# An antibody Fv against a ribonuclease P protein

The target, the ribonuclease P protein component from Rhodocyclales: MRRAGCAWESEARSGGGAPCRIQVASDQRFRRSCRLTRPADFTGVFALRRRLASAHFQLNYRPNCCRSARLGVVVPRKLAALAVHRNLLKRICRECFRSHRAGLPECDIVFRLSSRFGRPQRVEVRAEVERLLVRLCEIPAAGSR

The starting antibody Fv, comprising VH and VL: VH: QVQLVQSGAEVKKPGSSVKVSCKASGGIYSSLNISWVRQAPGQGLEWMGWIFPDLDQTNYAQKFQGRVIITADESSNTAYMELNSLKSEDTAVYYCAKRLYIKIQKGGKRTWVRQQIWGQGTMVTVSS VL: DIVLTQTPLSLPVSLGDQASISCRSSQSLLGSGGNTYLHWYLQKPGQSPKLLIYKTSNRASGVPDRFSGSGSGTDFTLKISRVEAEDLGVYFCSQDDYNGRWTFGAGTKLELK

In silico complex, binder last:
């Protein structure tokens, strides 16, 4: 293992390496590098089985080899049939992530809807998502070393 | 404001056990994720372990493995550290500590900040 | 096992002096993302430790800007640009690993000459 903190073990210390994407552009263009887009990135986070649960979401996380957190959002159709609801949930997750990003540990984070909202209300959804991020920030071992 | 209030000082005999409590109050977004650190008189700080009820996990420093039991009662917002088979070298102030990440009002804006709070400490004296 | 070595162990100063405290790690603390989890605490007599600096150079809430932290890899420094009476006490460097285990340096006592 060339860099133990970067090449995490699949079980306890690394999830098989979701590699950091390095942008050659200025800092204002790093926003694209803060999103998980590849299926392997999501699989790698879920495989580590580190998660926090709330009433409607699971926050899954895995240390990464980037200087900052990255975000993925999964909203299954079976739990949110209307596209407008799925997009609202994803948008709120992204907004909360952005506002907390500087304080988040250096990990890949996946919010996954795990139970059905009836009619998702922005205030309720935001509060639930923010509580998960706060709880994540209190975990000393969430980020890469 | 989140505070950690610990139980009072104790005097113990070698071979006995001590159980120190740490009650958290005021935390709205917080879980009872608590770390324990001790400090012998005139000495430095020594990490003992943590409990993360969110993850249903504990972790102990190797030095204390087998002698320390850290537990949490979420219904009373109280964590406990029990140290068994006490020796005179266990004479120390025992602290609980918690990391916080909270939103504060600053200049008309709400800003997220990191904090770390410590209990007041519990002196445990082990003497024959 | 990581060992943190602080120097000096005692630092006599006059008020208004600059102060510099060193912490050296037995192993690199550089994380894969380029962050280092090296922290500084102040413990005043009869009080609990208080976090001053986290992740090498970030001041905790309420910490005056006369405190600054720097360093990388194995060598870290805490600087106080102008020592005030409230700054007296024992300074500890600390690190935490991927399991949330903490290691502390032995401390540096900042005291009046």
């Amino acid at each position: 293992m060339r860099r133990a903190g970067c090449a995490w073990e699949s079980e306890a210390r690394s999830g098989g390496g979701a590699p950091c994407r390095i942008q050659v552009a200025s800092d204002q263009r790093f926003r694209r590098s803060c999103r998980l887009t590849r299926p392997a990135d999501f699989t790698g986070v879920f495989a580590l089985r580190r998660r926090l649960a709330s009433a409607h979401f699971q926050l899954n996380y895995r240390p990464n080899c980037c200087r900052s957190a990255r975000l993925g959002v999964v909203v299954p159709r079976k739990l949110a049939a209307l596209a407008v609801h799925r997009n609202l949930l994803k948008r709120i997750c992204r907004e909360c992530f952005r506002s907390h990003r500087a304080g988040l540990p250096e990990c890949d984070i996946v919010f996954r809807l795990s139970s059905r909202f009836g009619r998702p209300q922005r205030v309720e959804v935001r509060a639930e998502v923010e509580r998960l991020l706060v709880r994540l920030c209190e975990i000393p071992a969430a980020g890469s070393r | 404001q989140v505070q950690l209030v610990q139980s009072g000082a104790e005097v113990k005999k070698p071979g006995s056990s001590v159980k120190v409590s740490c009650k958290a109050s005021g935390g709205i977004y917080s879980s009872l994720n608590i770390s324990w650190v001790r400090q012998a008189p005139g000495q430095g700080l020594e990490w003992m372990g943590w409990i993360f009820p969110d993850l249903d996990q504990t972790n102990y420093a190797q030095k204390f493995q087998g002698r320390v039991i850290i537990t949490a009662d979420e219904s009373s917002n109280t964590a406990y550290m029990e140290l068994n088979s006490l020796k005179s070298e266990d004479t120390a102030v025992y602290y609980c500590a918690k990391r916080l990440y909270i939103k504060i009002q600053k200049g008309g804006k709400r800003t997220w900040v990191r904090q770390q709070i410590w209990g007041q400490g519990t002196m445990v004296t082990v003497s024959s | 096992d990581i060992v943190l070595t602080q120097t000096p162990l005692s630092l006599p100063v006059s008020l208004g002096d600059q102060a510099s405290i060193s912490c050296r790690s037995s192993q690199s603390l550089l994380g894969s993302g380029g962050n280092t989890y090296l922290h500084w605490y102040l413990q005043k007599p009869g009080q609990s430790p208080k976090l001053l600096i986290y992740k090498t150079s970030n001041r905790a809430s309420g910490v005056p800007d006369r405190f600054s932290g720097s360093g990388s890899g194995t060598d870290f420094t805490l600087k106080i640009s102008r020592v005030e009476a409230e700054d007296l006490g024992v300074y500890f460097c600390s690190q935490d690993d991927y399991n949330g285990r903490w290691t502390f340096g032995a401390g540096t006592k900042l005291e009046l000459k």

The site combines a helical surface (His100, Val134, Arg135, Glu138), neighbouring strands (Leu52, Tyr61), loops bearing Arg67 and Glu106, and the tail from Ile139 to Arg145. Antibody residues are marked VH or VL and numbered sequentially along each chain; unmarked residues are the target's.

All structures and binding effects here come from computation, not experiment. Each step is compared with the working design, the best so far.

## 1. VH Leu55 and VH Arg99

Replacing VH Leu55 with Tyr and VH Arg99 with Phe is predicted to destabilize the complex severely. The original residues, in CDR-H2 and CDR-H3, pack against Ile139 and Pro140 respectively. The variant cannot be placed reliably, so the effect of either new ring is unknown.

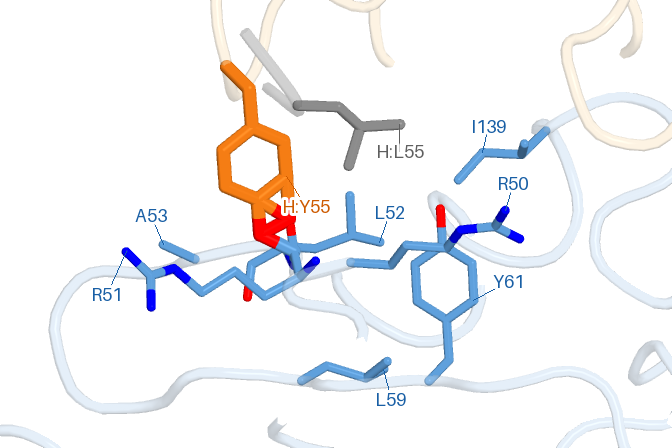
VH Leu55 to Tyr near Leu52, Tyr61 and Ile139, with the old side chain gray, the new one orange and target residues blue. The close-ups each come from a single predicted structure, whose polar contacts are dashed; a bond that most other predictions lack is treated as absent in the text.

## 2. VH Asp54

With VH Asp54 changed to Ser, predicted affinity falls. The CDR-H2 aspartate packs against Leu52 and forms a salt bridge with Arg135, whereas serine only grazes them. Losing the charge pair is the likely cost.

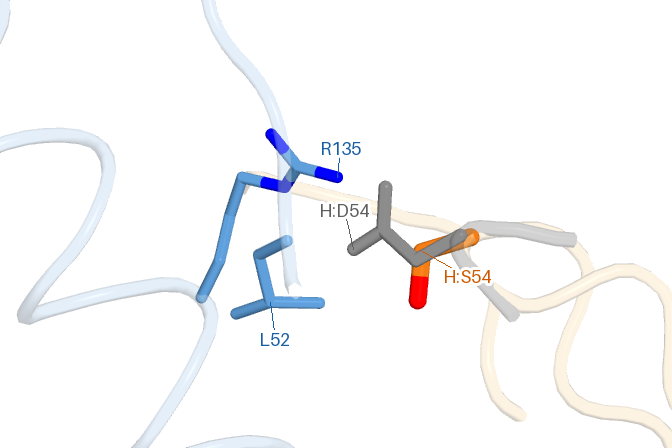
VH Asp54 to Ser, with Leu52 and Arg135.

## 3. VH Tyr29 and VH Arg99

VH Tyr29 to Asp with VH Arg99 to Ala comes out far behind in the prediction. The CDR-H1 tyrosine lies against Arg131 and Val134, and the arginine against Pro140. Smaller side chains may leave these surfaces uncovered, but no dependable binding geometry emerges to show it.

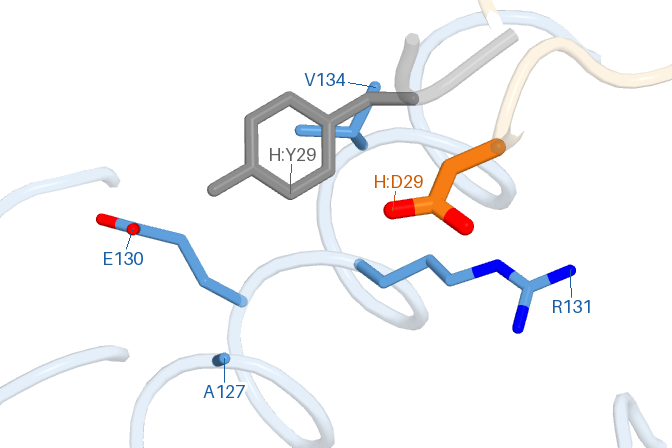
VH Tyr29 to Asp, with Glu130, Arg131 and Val134.

## 4. VH Tyr101 and VL Asn35

For VH Tyr101 to Asp with VL Asn35 to Arg, the predicted effect is strongly negative. The CDR-H3 tyrosine hydrogen-bonds to the His100 backbone and covers His100, Gly103, Val134 and Cys137; the CDR-L1 asparagine hydrogen-bonds to Glu106. The new arrangement is uncertain, although a carboxylate plausibly suits the tyrosine's largely nonpolar patch poorly.

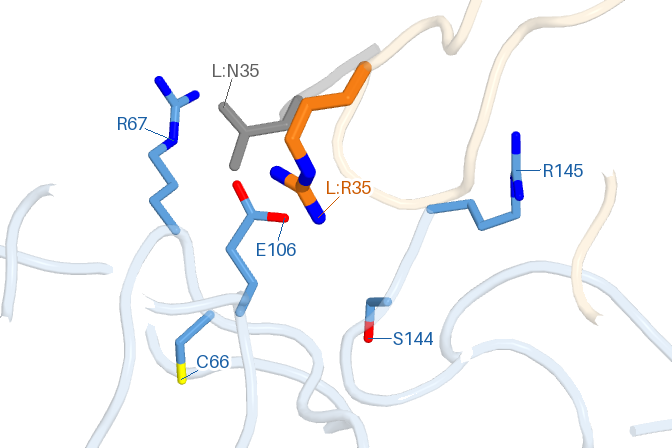
VL Asn35 to Arg, with Arg67, Glu106 and Arg145.

## 5. VH Trp112 and VL Asp97

When VH Trp112 becomes Lys and VL Asp97 becomes Ser, predicted affinity falls sharply. The CDR-H3 tryptophan packs against His100 and Val134 and hydrogen-bonds to the histidine, while the backbone of VL Asp97, in CDR-L3, bonds to Arg145. The variant has no trustworthy placement. Losing the broad indole is a plausible cause, though the replacements are not separated.

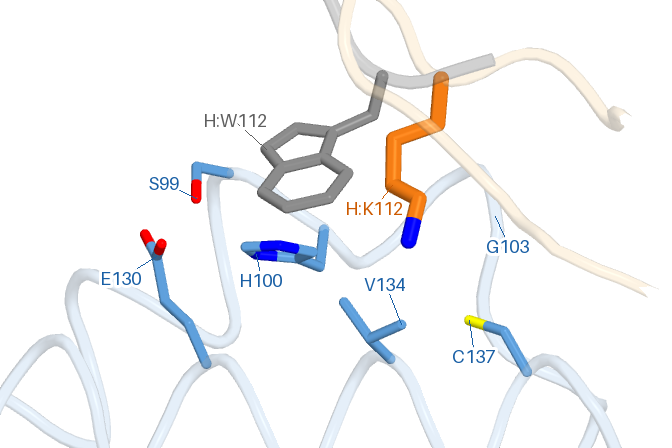
VH Trp112 to Lys, with His100, Glu130 and Val134.

## 6. VL Ser32 and VL Tyr37

VL Ser32 to Asn and VL Tyr37 to Pro, both in CDR-L1, leave predicted affinity about level and are not kept. Position 32 makes only glancing contacts either way. Proline gives up the tyrosine's hydrogen bond to Glu106 and its packing against Arg145. The antibody shifts, losing the salt bridge from VL Lys55 to Glu106 and two hydrogen bonds elsewhere, while VH Arg99 gains packing against Glu138. The contacts do not explain why so much loss is tolerated.

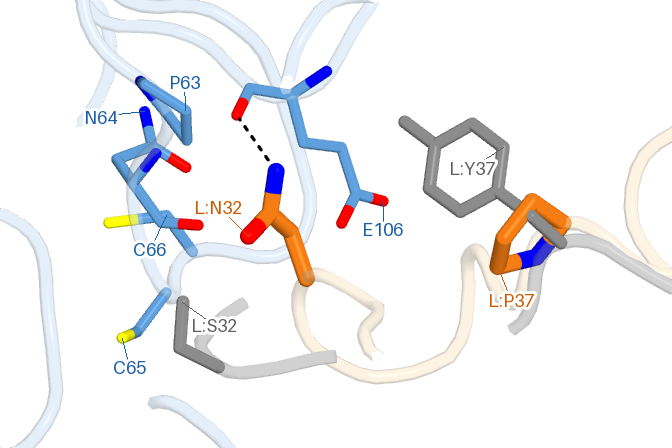
VL Ser32 to Asn and VL Tyr37 to Pro near Cys66 and Glu106, with the earlier antibody superposed on the new pose.

## 7. VH Arg114

VH Arg114 to Lys is predicted to stabilize the complex and enters the working design. The CDR-H3 lysine retains the hydrogen bond to the Gly103 backbone and adds packing there, so its slimmer tip may fit better. Nearby, VH Trp112 gains contact with Glu130. VH Tyr101 trades its Gly103 packing and its bond to the His100 backbone for a bond from its own backbone to Glu138.

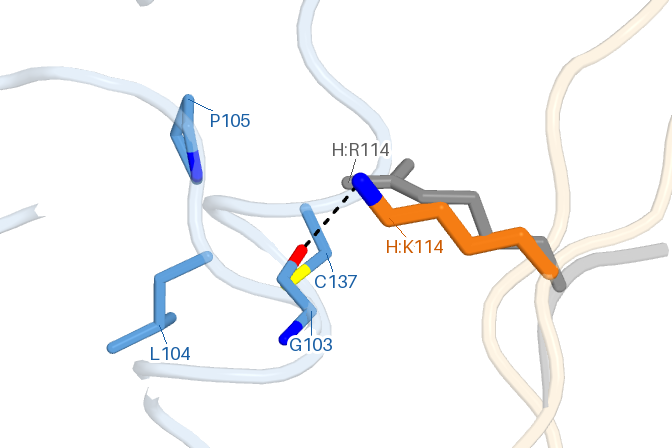
VH Arg114 to Lys, with Gly103, Pro105 and Cys137.

## 8. VH Leu55 and VH Tyr101

The predicted effect of VH Leu55 to Glu with VH Tyr101 to Asn is negative. Leucine by now packs against Arg50 and Tyr61, and glutamate forms a salt bridge with the first and a hydrogen bond with the second. Asparagine, however, keeps only Cys137 of the tyrosine's partners, losing His100, Val134 and Glu138. The new polar bonds apparently cannot repay the lost packing.

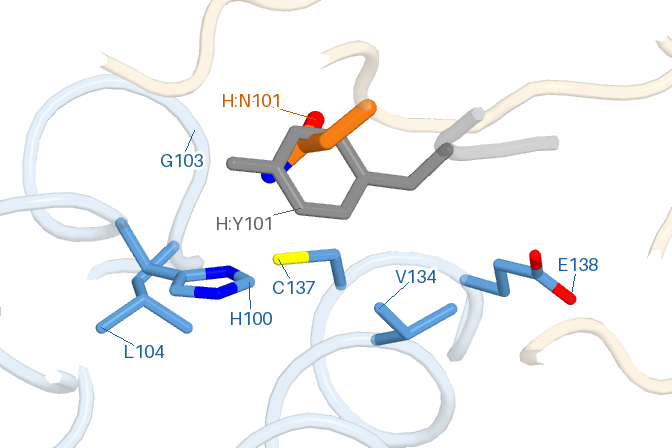
VH Tyr101 to Asn, with His100, Val134, Cys137 and Glu138.

## 9. VH Tyr29 and VL Tyr98

VH Tyr29 to Lys with VL Tyr98 to Arg comes out roughly even in the prediction, and the working design stands. VH Tyr29 now only brushes Glu138, whereas the lysine's backbone hydrogen-bonds to Arg131. In CDR-L3, arginine forfeits the tyrosine's packing against Ala7, Glu11 and Arg145 and its bond to Glu11. Gain and loss may cancel.

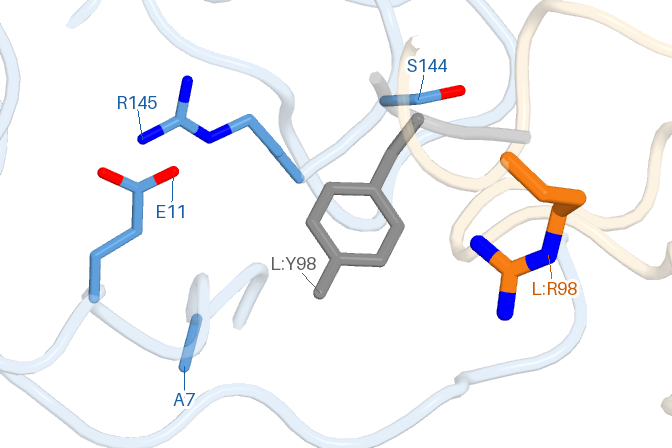
VL Tyr98 to Arg, with Ala7, Glu11 and Arg145.

## 10. VH Asp54 and VL Ser32

Combining VH Asp54 to Ile with VL Ser32 to Thr is predicted to destabilize the complex greatly. Isoleucine packs against Leu52 and Arg135 but cannot form the salt bridge. Threonine loses the serine's backbone bond with Arg145 and most contact with Cys65, and the antibody shifts. Both may contribute, but alongside step 2 the result suggests that charge matters at VH 54.

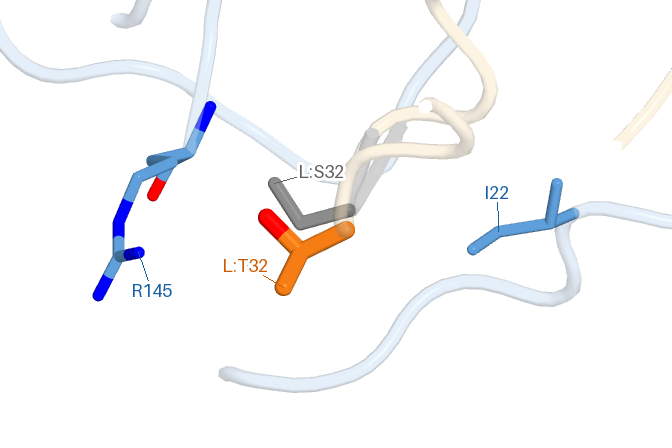
VL Ser32 to Thr near Ile22 and Arg145, with the earlier antibody superposed on the new pose.

## 11. VH Leu100

Predicted affinity falls when VH Leu100 becomes Asn. Both residues make only marginal contact with Glu138, so the interface offers no explanation. Leucine may help shape CDR-H3.

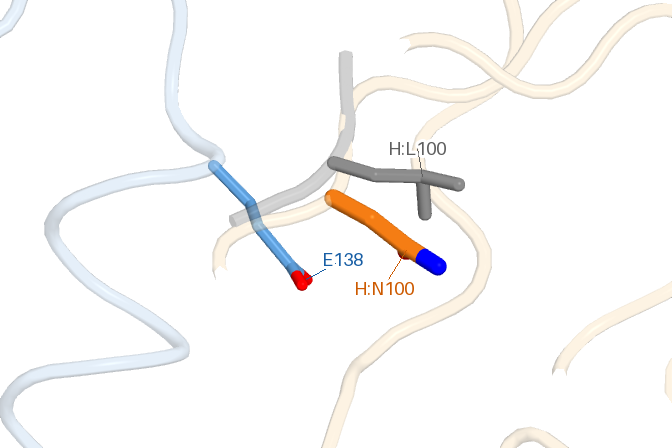
VH Leu100 to Asn, with Glu138.

## 12. VH Arg99 and VH Ile102

With VH Arg99 to Trp and VH Ile102 to Tyr, predicted affinity rises, and both are carried forward. Arginine hydrogen-bonds to the Ile139 backbone but sits near the like-charged Arg145. Tryptophan removes that pairing and packs against Glu138 and Pro140. Position 102 makes no lasting contact before or after. The antibody repositions, shedding some contacts while the VH Ser31 backbone bonds to Glu138 and VL Tyr37 reaches Ala141.

The indole is the more evident contributor, but is not isolated. The poor prediction with Phe in step 1, where VH Leu55 also changed, cautions against assuming that any ring will serve.

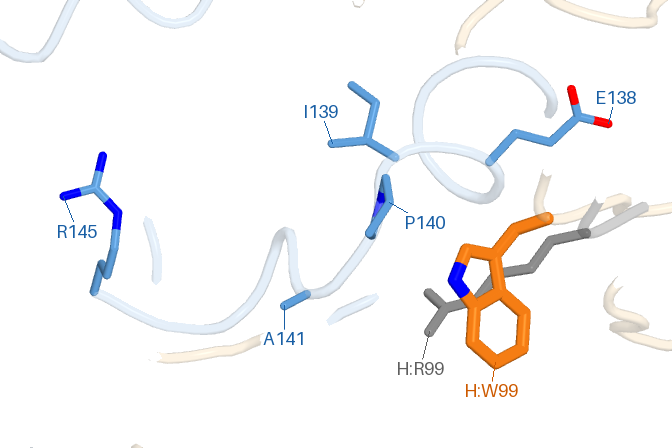
VH Arg99 to Trp, with Glu138, Pro140 and Arg145.

## 13. VH Ser31 and VH Trp99

VH Ser31 to Lys, with VH Trp99 back to Arg, comes out behind in the prediction. The CDR-H1 serine hydrogen-bonds to Glu138 through both backbone and side chain; lysine, despite its complementary charge, scarcely reaches it. Arginine keeps Glu138 but loses Pro140, and the binding geometry shifts. Either replacement could account for the decline.

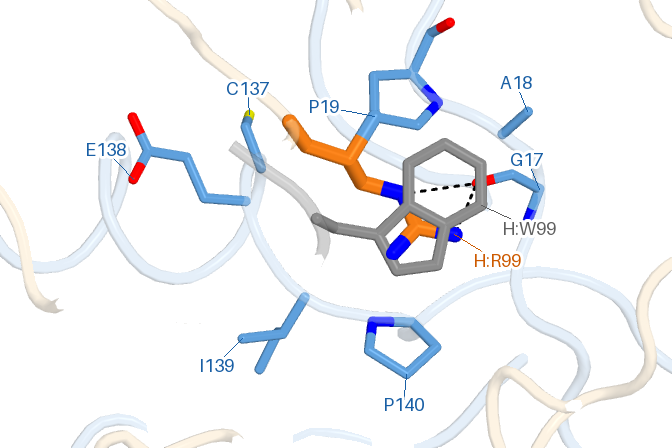
VH Trp99 to Arg, with Glu138, Ile139 and Pro140.

## 14. VH Gln115 and VL Asp96

For VH Gln115 to Thr with VL Asp96 to Tyr, the predicted effect is positive, and the pair joins the working design. Neither residue at VH 115 contacts the target steadily. In CDR-L3, aspartate only skims Pro140 and Ala141, while tyrosine packs against both. A ring probably suits this nonpolar stretch better than a charge, although threonine may contribute indirectly. As the antibody shifts, VH Tyr29 and VH Ser31 engage Arg135, and VL Asp97 loses a bond to Ser144.

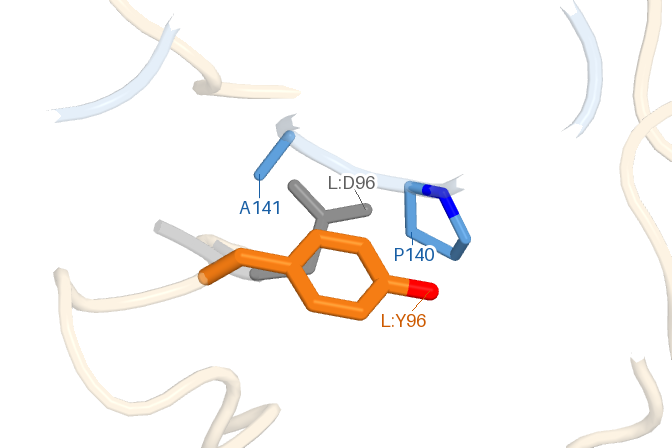
VL Asp96 to Tyr, with Pro140 and Ala141.

## 15. VL Tyr37

VL Tyr37 to Asn is predicted to destabilize the complex and is not kept. The ring now lies along Ala141, Gly143 and Ser144, which asparagine hardly reaches, and three VH contacts with Arg135 also disappear. Since proline was tolerated alongside another replacement in step 6, the ring's value may depend on the current geometry.

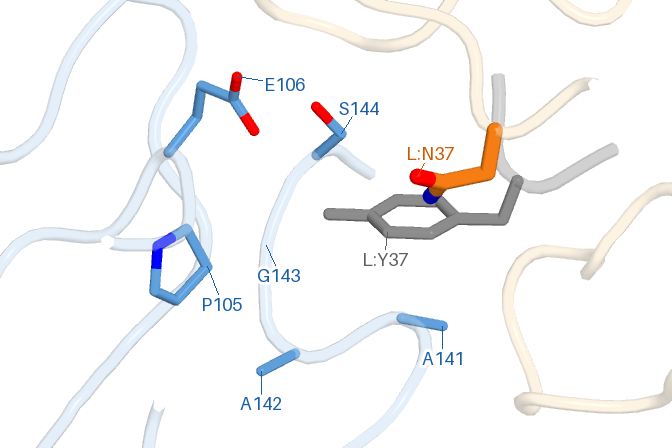
VL Tyr37 to Asn, with Ala141, Gly143 and Ser144.

## The final design and the target's preferences

The best design, from step 14, carries VH Trp99, VH Tyr102, VH Lys114, VH Thr115 and VL Tyr96. It comes out far ahead of the start in the prediction, with a confidently modelled interface.

Its sequence: VH: QVQLVQSGAEVKKPGSSVKVSCKASGGIYSSLNISWVRQAPGQGLEWMGWIFPDLDQTNYAQKFQGRVIITADESSNTAYMELNSLKSEDTAVYYCAKWLYYKIQKGGKRTWVKTQIWGQGTMVTVSS VL: DIVLTQTPLSLPVSLGDQASISCRSSQSLLGSGGNTYLHWYLQKPGQSPKLLIYKTSNRASGVPDRFSGSGSGTDFTLKISRVEAEDLGVYFCSQYDYNGRWTFGAGTKLELK

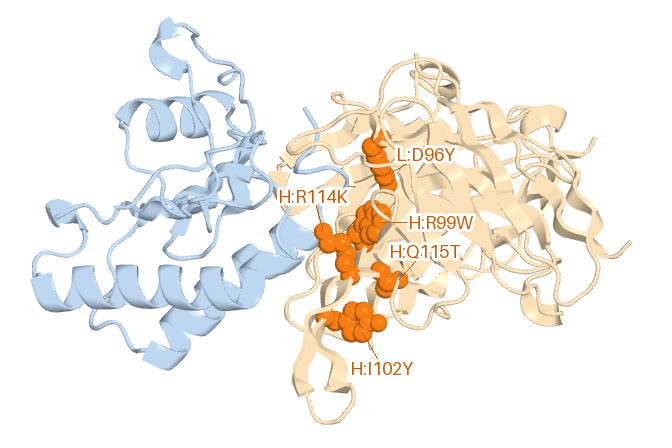
The final complex, with the target pale blue, the antibody pale orange and side chains that differ from the start as orange spheres.

The predictions favor aromatic cover on two surfaces: VH Tyr101 and VH Trp112 over His100 and Val134, and VH Trp99, VL Tyr96 and VL Tyr37 along Glu138 to Ser144. Nonpolar VH Phe52 and VH Leu55 extend the packing across Pro140, Ile139, Leu52 and Tyr61. Much of this evidence comes from paired replacements.

Among polar contacts, the predictions favor an acid at VH 54 facing Arg135, a small hydrogen-bonding residue at VH 31 beside Glu138, and Lys over Arg at VH 114. Salt bridges from VH Lys98 to Glu138 and VL Lys55 to Glu106 are present in both the starting and final models, though neither lysine is varied.

The predictions disfavor removing the charge at VH 54, making VH Leu100 polar, and exchanging well-packed rings on those two surfaces for small or charged side chains, even when a new salt bridge forms elsewhere.